Side-chain edits in a minibinder against a MerR family transcriptional regulator

The target is a MerR family transcriptional regulator from the Terrabacteria group.

Target sequence: MLSREVAIRISELSRTSGASVATIKYYLREDLLPPGGTTARNQAVYSQRHVHRLRLIRVLREVGGLGIDAIREVAGALDNPRLSRHELLGVAHRAVSSPAGHAPEREVAEVDALLRDLEWVISTTAPDRGELARALASLRALGRDVDARTFLPYARAVEPLAAFEVASVSAGASDEAALEATVVGTVVYGAALAALRRLAQEHQSALASGPAG

Starting binder: MEDLLPEFRRLLREAERELKKGAGRRKLYRIFYRGALYAHREGVPPADYFRFAAYLMALEYKYRR

Here is the predicted structure of the unmutated complex.
Amino acid sequence: MLSREVAIRISELSRTSGASVATIKYYLREDLLPPGGTTARNQAVYSQRHVHRLRLIRVLREVGGLGIDAIREVAGALDNPRLSRHELLGVAHRAVSSPAGHAPEREVAEVDALLRDLEWVISTTAPDRGELARALASLRALGRDVDARTFLPYARAVEPLAAFEVASVSAGASDEAALEATVVGTVVYGAALAALRRLAQEHQSALASGPAG
Amino acid sequence: MEDLLPEFRRLLREAERELKKGAGRRKLYRIFYRGALYAHREGVPPADYFRFAAYLMALEYKYRR
Repeated sequence: MLSREVAIRISELSRTSGASVATIKYYLREDLLPPGGTTARNQAVYSQRHVHRLRLIRVLREVGGLGIDAIREVAGALDNPRLSRHELLGVAHRAVSSPAGHAPEREVAEVDALLRDLEWVISTTAPDRGELARALASLRALGRDVDARTFLPYARAVEPLAAFEVASVSAGASDEAALEATVVGTVVYGAALAALRRLAQEHQSALASGPAG
Repeated sequence: MEDLLPEFRRLLREAERELKKGAGRRKLYRIFYRGALYAHREGVPPADYFRFAAYLMALEYKYRR
């Protein structure tokens, strides 16, 4: 068994992936999908790779809330065999982070000091440094008297979870599966965690207020 | 602690020895990761890993300052 792929036409790709033909054509124009092959009769054909990529794009969009540019960056990284799992995690993190806005230098320096105190190994280009700095600046703009250590409980809460998530990728995946699992884990479980946090807040608020509140 | 798997108890004893020596946070982070990797490789329920993680955090609190 040397081939596991069947060449399929765009209508079958649409049916199998659940994406409309119009959507598939749009993704081809936007370089989210690799080009199809061409038969001897000059007909575009596609493969299981295209089916899988369309399903991944759907997850990133619908669960992750990623826009087209973020999805393009992730798709390009998955196609780059020279990226390590660590580098791909960095791409996934950039894709889910807010677009780069200006982060005030003071708050960036404070966040960096917090990260040094935690002894976390963080790239100087990690966009979440800026995102955390903007969060600190926003709290201050609203009149809160806080510094970056206000985030320390959040850092401590996520440490065991991050170790668990990263270890799950290392424990059971082939190289190809590990790359996808890194992206899916970051995006999907990030969304799940944010949702669970909001649900837990609702639960705790109800307990504090009582039924008639 | 007797309800923890033996490997988790071993990791906690290692962590305590390192903390007594003044180990920094990175040695503890490696112990978190080793516990997580053990859990995934051996099919240990996630709840057991997070119980271990809670003990490790409490241990760190005890020895830092």

Every structure and effect described here comes from computational prediction, and none has been confirmed by experiment.

The binder with E42Q and M57Q is predicted to bind more strongly than the starting design. Position 42, in the binder's second helix, has no steady contact with the target before or after. In the third helix, Met57 lies against the target's Arg156 and Pro160. Gln57 keeps the proline contact and hydrogen bonds to the backbone of Arg156, while binder Ala53 also comes to rest on Pro160. The new bond is a plausible source of the gain, though the edits are not tested separately. This mutant becomes the template, the best design so far, on which further edits are made.

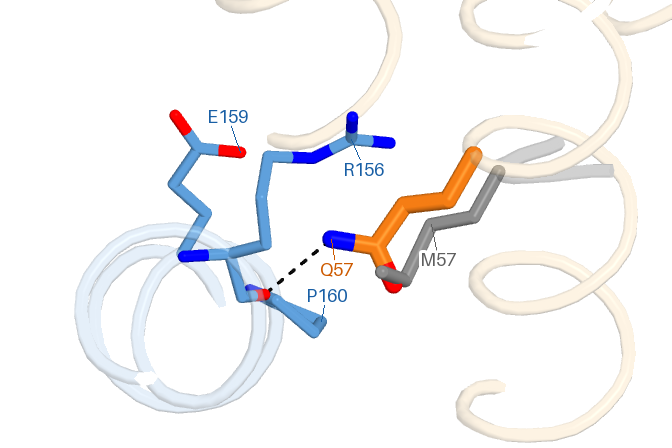
M57Q beside target Arg156, Glu159 and Pro160, with the old side chain in gray, the new one in orange and the target's residues in blue. In every panel, a dashed line is a polar contact in that particular model; the text follows the consensus of the predictions, so the two can differ.

For the mutant with H40L and P46M, the predicted result is a large loss relative to the template. Leu40, in the second helix, still touches target Phe164, Ala167 and Ser168, but cannot make the histidine's hydrogen bond to the Phe164 backbone. Met46, in the third helix, touches Phe164 as the proline does, yet binder Phe50 loses that residue and binder Tyr29 loses target Leu118. The missing bond, the longer side chain at 46, or both may be responsible.

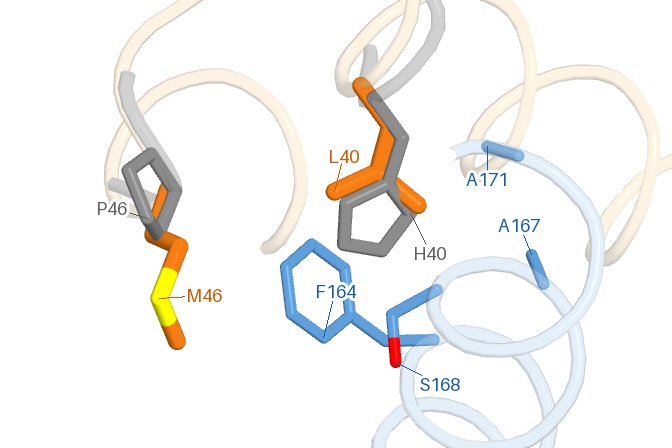
H40L and P46M with target Phe164, Ala167, Ser168 and Ala171.

The Y49S edit seems to hurt predicted binding badly. Tyr49, in the third helix, covers target Pro160 and Phe164 and hydrogen bonds to the Pro160 backbone. With serine, the binder can no longer be placed with confidence. Serine keeps a hydroxyl but probably has neither the reach for that bond nor the surface to cover these rings.

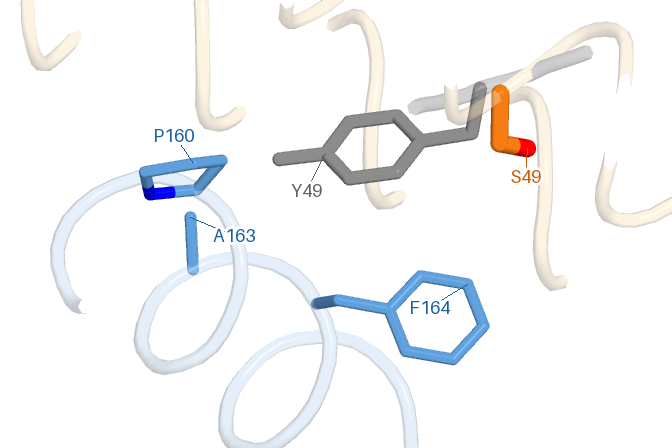
Y49S laid onto the earlier design's pose, near target Pro160, Ala163 and Phe164.

By the model's reckoning, the mutant with R25V and P46M is a much weaker binder than the template. Arg25, in the second helix, hydrogen bonds to the backbone of target Asp117 and contacts Leu118 and Glu119. The short, nonpolar valine only brushes Glu119, and binder Tyr29 loses its hydrogen bond to target Trp120. Met46 again touches Phe164. Arginine plausibly suits this acidic stretch, but P46M shares any blame.

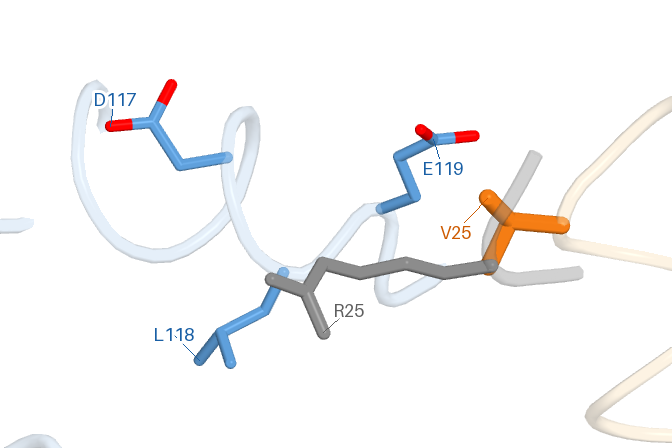
R25V with target Asp117, Leu118 and Glu119.

Given Y33A and A36L, both in the second helix, the model expects greatly diminished binding. Tyr33 lies across target Val166 and Ala167 and hydrogen bonds to Ser170, while Ala36 sits against Phe164. The mutant has no reliable pose. One edit removes a broad contact and the other adds bulk where space may be tight, so either could be the cause.

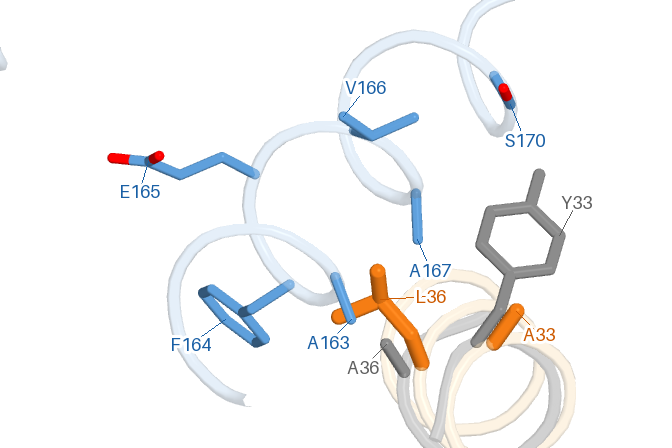
A36L and Y33A laid onto the earlier design's pose, along target Ala163 to Ala167 and Ser170.

Pairing A36L with Q57K probably makes a far worse binder. Again the docking is uncertain. Lysine would put a positive charge beside target Arg156, in place of the neutral amide bonded to its backbone. A36L has now failed in two combinations, which casts suspicion on bulk at 36 without proving the case.

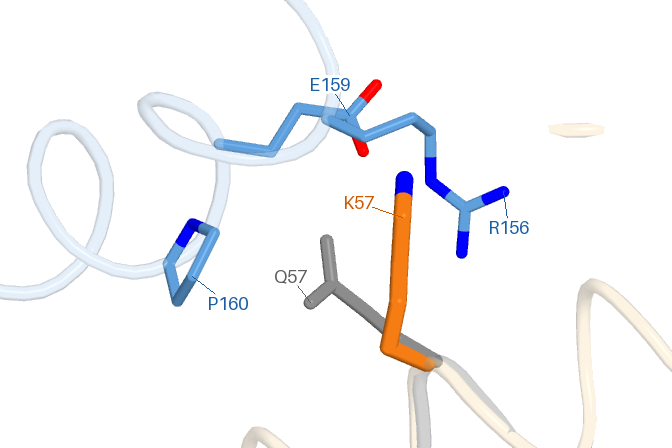
Q57K laid onto the earlier design's pose, near target Arg156, Glu159 and Pro160.

The binder with Y49F is predicted to be weaker than the template. Phenylalanine still covers target Pro160 and Phe164, but lacks the hydroxyl that bonds to the Pro160 backbone, and binder Ala36 loses touch with Phe164. The loss is milder than with serine, suggesting that the ring does much of the work.

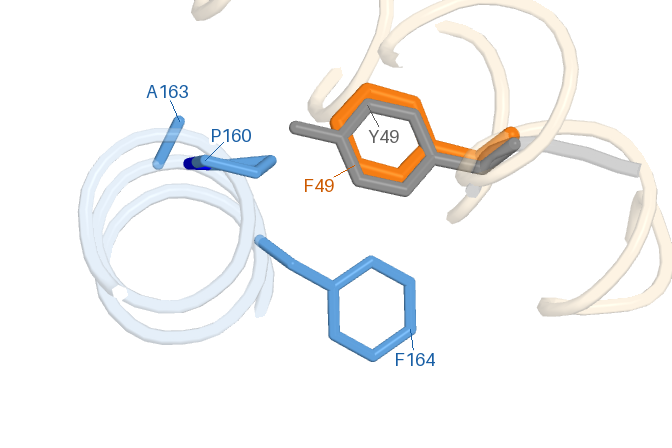
Y49F with target Pro160, Ala163 and Phe164.

For the mutant combining Y29L, Y33K, F50T and A53D, the prediction is a large loss. In the template, Tyr29 hydrogen bonds to target Leu118, Trp120 and Glu159, Tyr33 reaches Ser170, Phe50 covers Pro160, Leu161 and Phe164, and Ala53 touches Pro160. The mutant finds no convincing placement. Stripping aromatic rings and bringing charges to a largely nonpolar surface is a likely reason, but no single edit can be blamed.

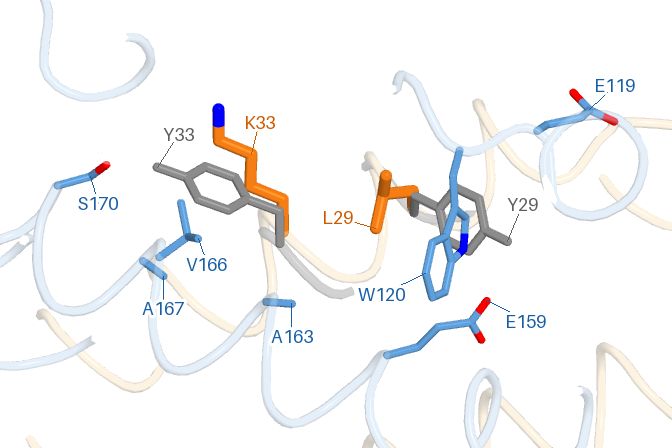
Y29L and Y33K laid onto the earlier design's pose, with target residues including Trp120, Glu159, Val166 and Ser170.

The Y29L edit alone seems to help predicted binding. Leu29, in the second helix, gives up all the tyrosine's hydrogen bonds and simply rests against target Glu159. Binder Arg25 shifts its hydrogen bond from the backbone of Asp117 to that of Leu118 and gains a salt bridge with Glu159. Removing the tyrosine may free Glu159 for a charged partner. Notice that an edit can act through a neighbor, and that a member of a failed group can succeed alone. This mutant becomes the template.

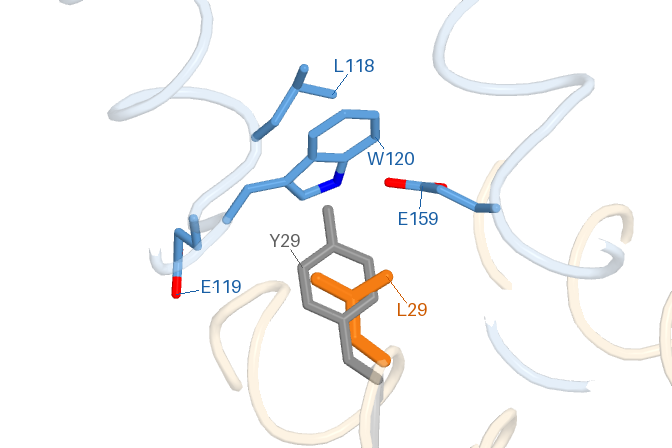
Y29L with target Leu118, Glu119, Trp120 and Glu159.

By the model's reckoning, the mutant with R26K, F32M, L37Y and P46A binds more strongly than the template. Lys26 keeps the hydrogen bond to target Glu119, which uses the binder's backbone. Tyr37 touches Ser170 and Ala171 as leucine does, and Ala46 keeps the contact with Phe164. The clearest change is at 32 in the second helix, where phenylalanine touches only Pro160 and methionine also reaches Glu159 and Ala163. A flexible chain may fit this surface better, though the credit belongs to the group. All four edits pass into the template.

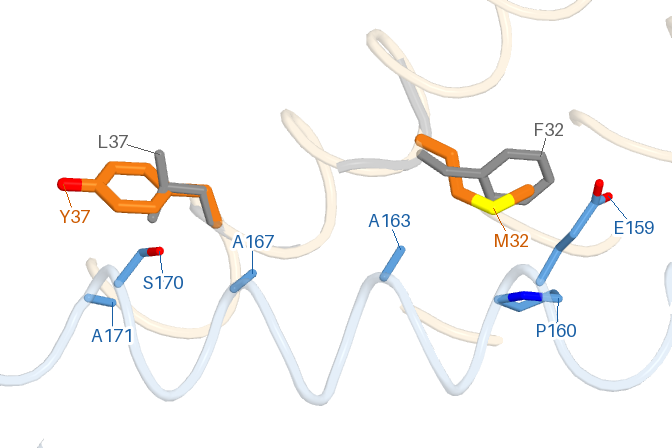
F32M and L37Y with target Glu159, Pro160, Ala163, Ala167, Ser170 and Ala171.

Given L29K, A36I, Y37F and A53I, the model expects sharply diminished binding and cannot settle on a pose. In the template, Leu29 meets target Glu159, Tyr37 meets Ser170 and Ala171, and Ala36 and Ala53 face Ala163 and Pro160 respectively. Branched isoleucines in place of the alanines may hold the helices off the target, although the other edits could contribute.

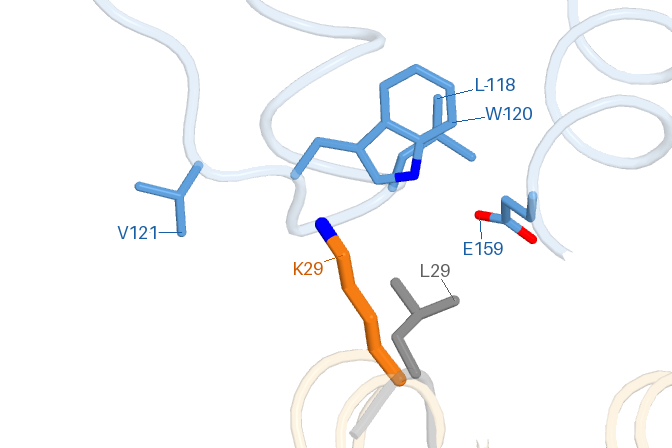
L29K laid onto the earlier design's pose, near target Leu118, Trp120, Val121 and Glu159.

The combination of Y49D, A53S, Q57F and E60D probably makes a much worse binder. Its position on the target is poorly defined. These third-helix edits replace the ring over target Pro160 and Phe164 with a charge, make position 53 polar, remove the amide bonded to Arg156, and shorten the acid that forms a salt bridge with that arginine. Their individual costs are unknown.

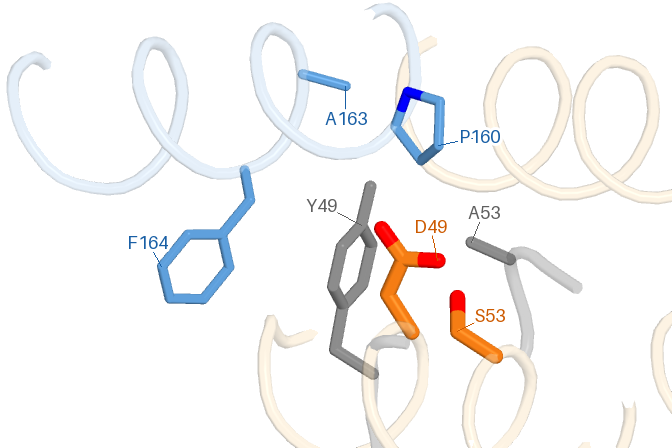
Y49D and A53S with target Pro160, Ala163 and Phe164.

The binder with K26M and L29H is predicted to be comparable to the template. Met26 preserves the backbone bond to target Glu119. His29 touches Glu119 and hydrogen bonds to the Leu118 backbone, while binder Arg25 returns to Asp117 and loses its salt bridge with Glu159. One polar arrangement apparently substitutes for another, so that salt bridge does not look essential. The template stays unchanged.

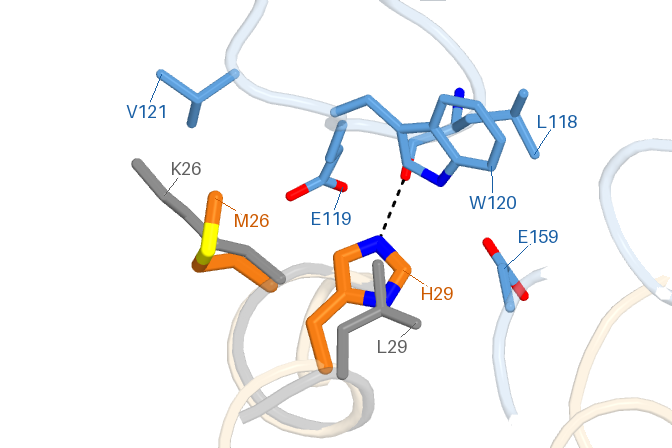
L29H and K26M with target Leu118 to Val121 and Glu159.

For the mutant with L29A, Y49L, E60M and Y61Q, the predicted result is a large loss, with no trustworthy pose. Binder Tyr61 has no steady target contact to lose. The other edits shrink the side chain against target Glu159, remove the aromatic ring over Pro160 and Phe164, and eliminate the charge paired with Arg156. The result fits a need for a ring at 49 but does not isolate it.

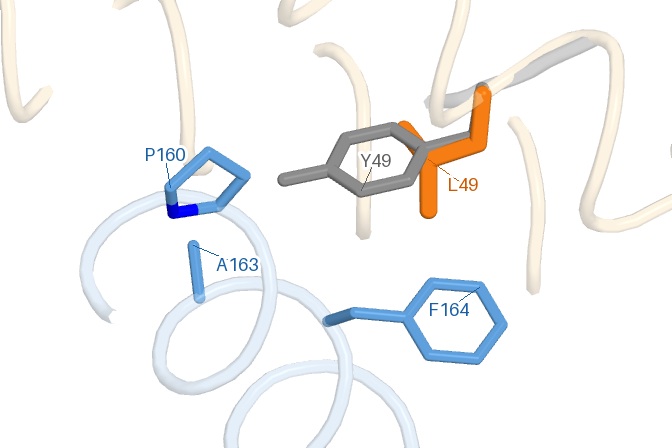
Y49L laid onto the earlier design's pose, near target Pro160, Ala163 and Phe164.

The R41K edit seems to do essentially nothing to predicted binding. Both side chains are long and positive, and from the second helix both touch target Ala171. The template keeps its arginine.

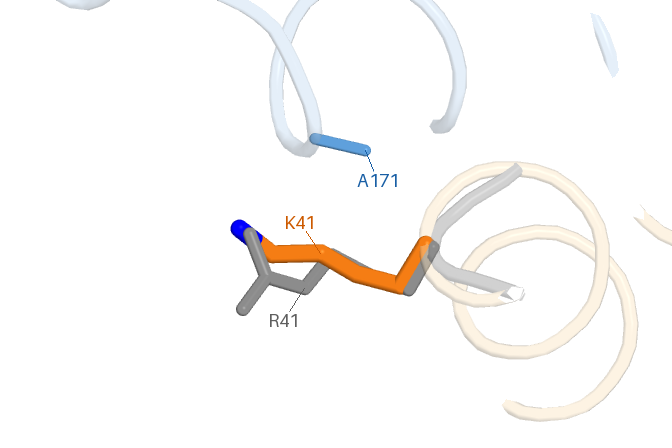
R41K with target Ala171.

By the model's reckoning, Y49F on the present template binds about as well as the template itself. As before, the ring stays on target Pro160 and Phe164 while the hydrogen bond disappears. This time binder Ala36 loses no contact, but the contacts do not fully explain why the earlier penalty is gone. An edit's effect can evidently depend on the surrounding sequence. Tyr49 is retained.

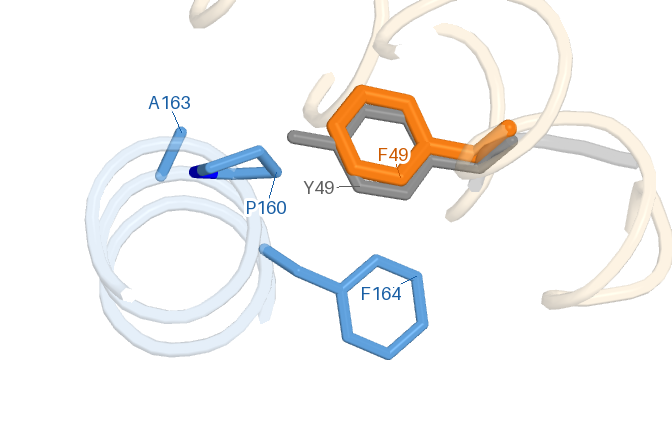
Y49F with target Pro160, Ala163 and Phe164.

The best design overall carries R26K, Y29L, F32M, L37Y, E42Q, P46A and M57Q. It is predicted to bind far better than the starting design, with a confidently modelled interface.

Final binder: MEDLLPEFRRLLREAERELKKGAGRKKLLRIMYRGAYYAHRQGVPAADYFRFAAYLQALEYKYRR

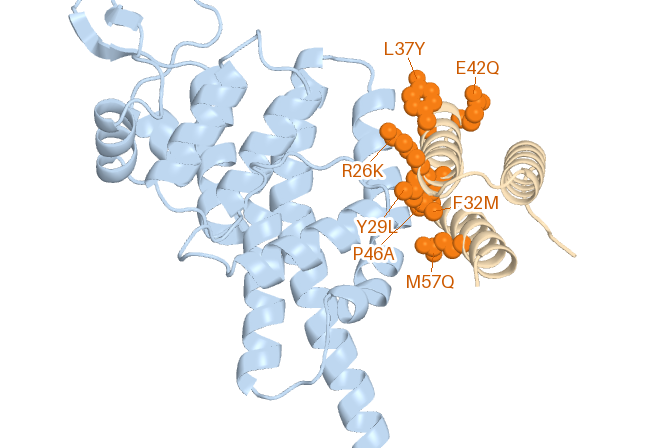
The whole final complex, with the target in pale blue, the binder in pale orange and the side chains that differ from the start as orange spheres.

For this target, the predictions favor a binder whose second and third helices cover the largely nonpolar surface around target Pro160 and Phe164. The clearest requirement is an aromatic ring at binder position 49, with tyrosine safer than phenylalanine. The best design surrounds it with Met32, Phe50 and alanines at 36, 46 and 53. Binder Tyr33 and His40 combine packing with hydrogen bonds to target Ser170 and the Phe164 backbone, while Tyr37 covers Ala171. Support for these surrounding positions comes only from grouped edits.

At the charged end of the site, the predictions favor binder Gln57 and Glu60 facing target Arg156, and binder Arg25 reaching the target's Asp117 to Glu119 stretch, with leucine preferred to tyrosine at 29. Histidine at 29 also serves alongside Met26, and positions 26 and 41 tolerate the substitutions tried. Avoid serine at 49. Treat other nonaromatic residues there, bulk at 36 or 53, methionine at 46, and new charges on the nonpolar surface as risks, since each appears only in mutants predicted to bind far worse.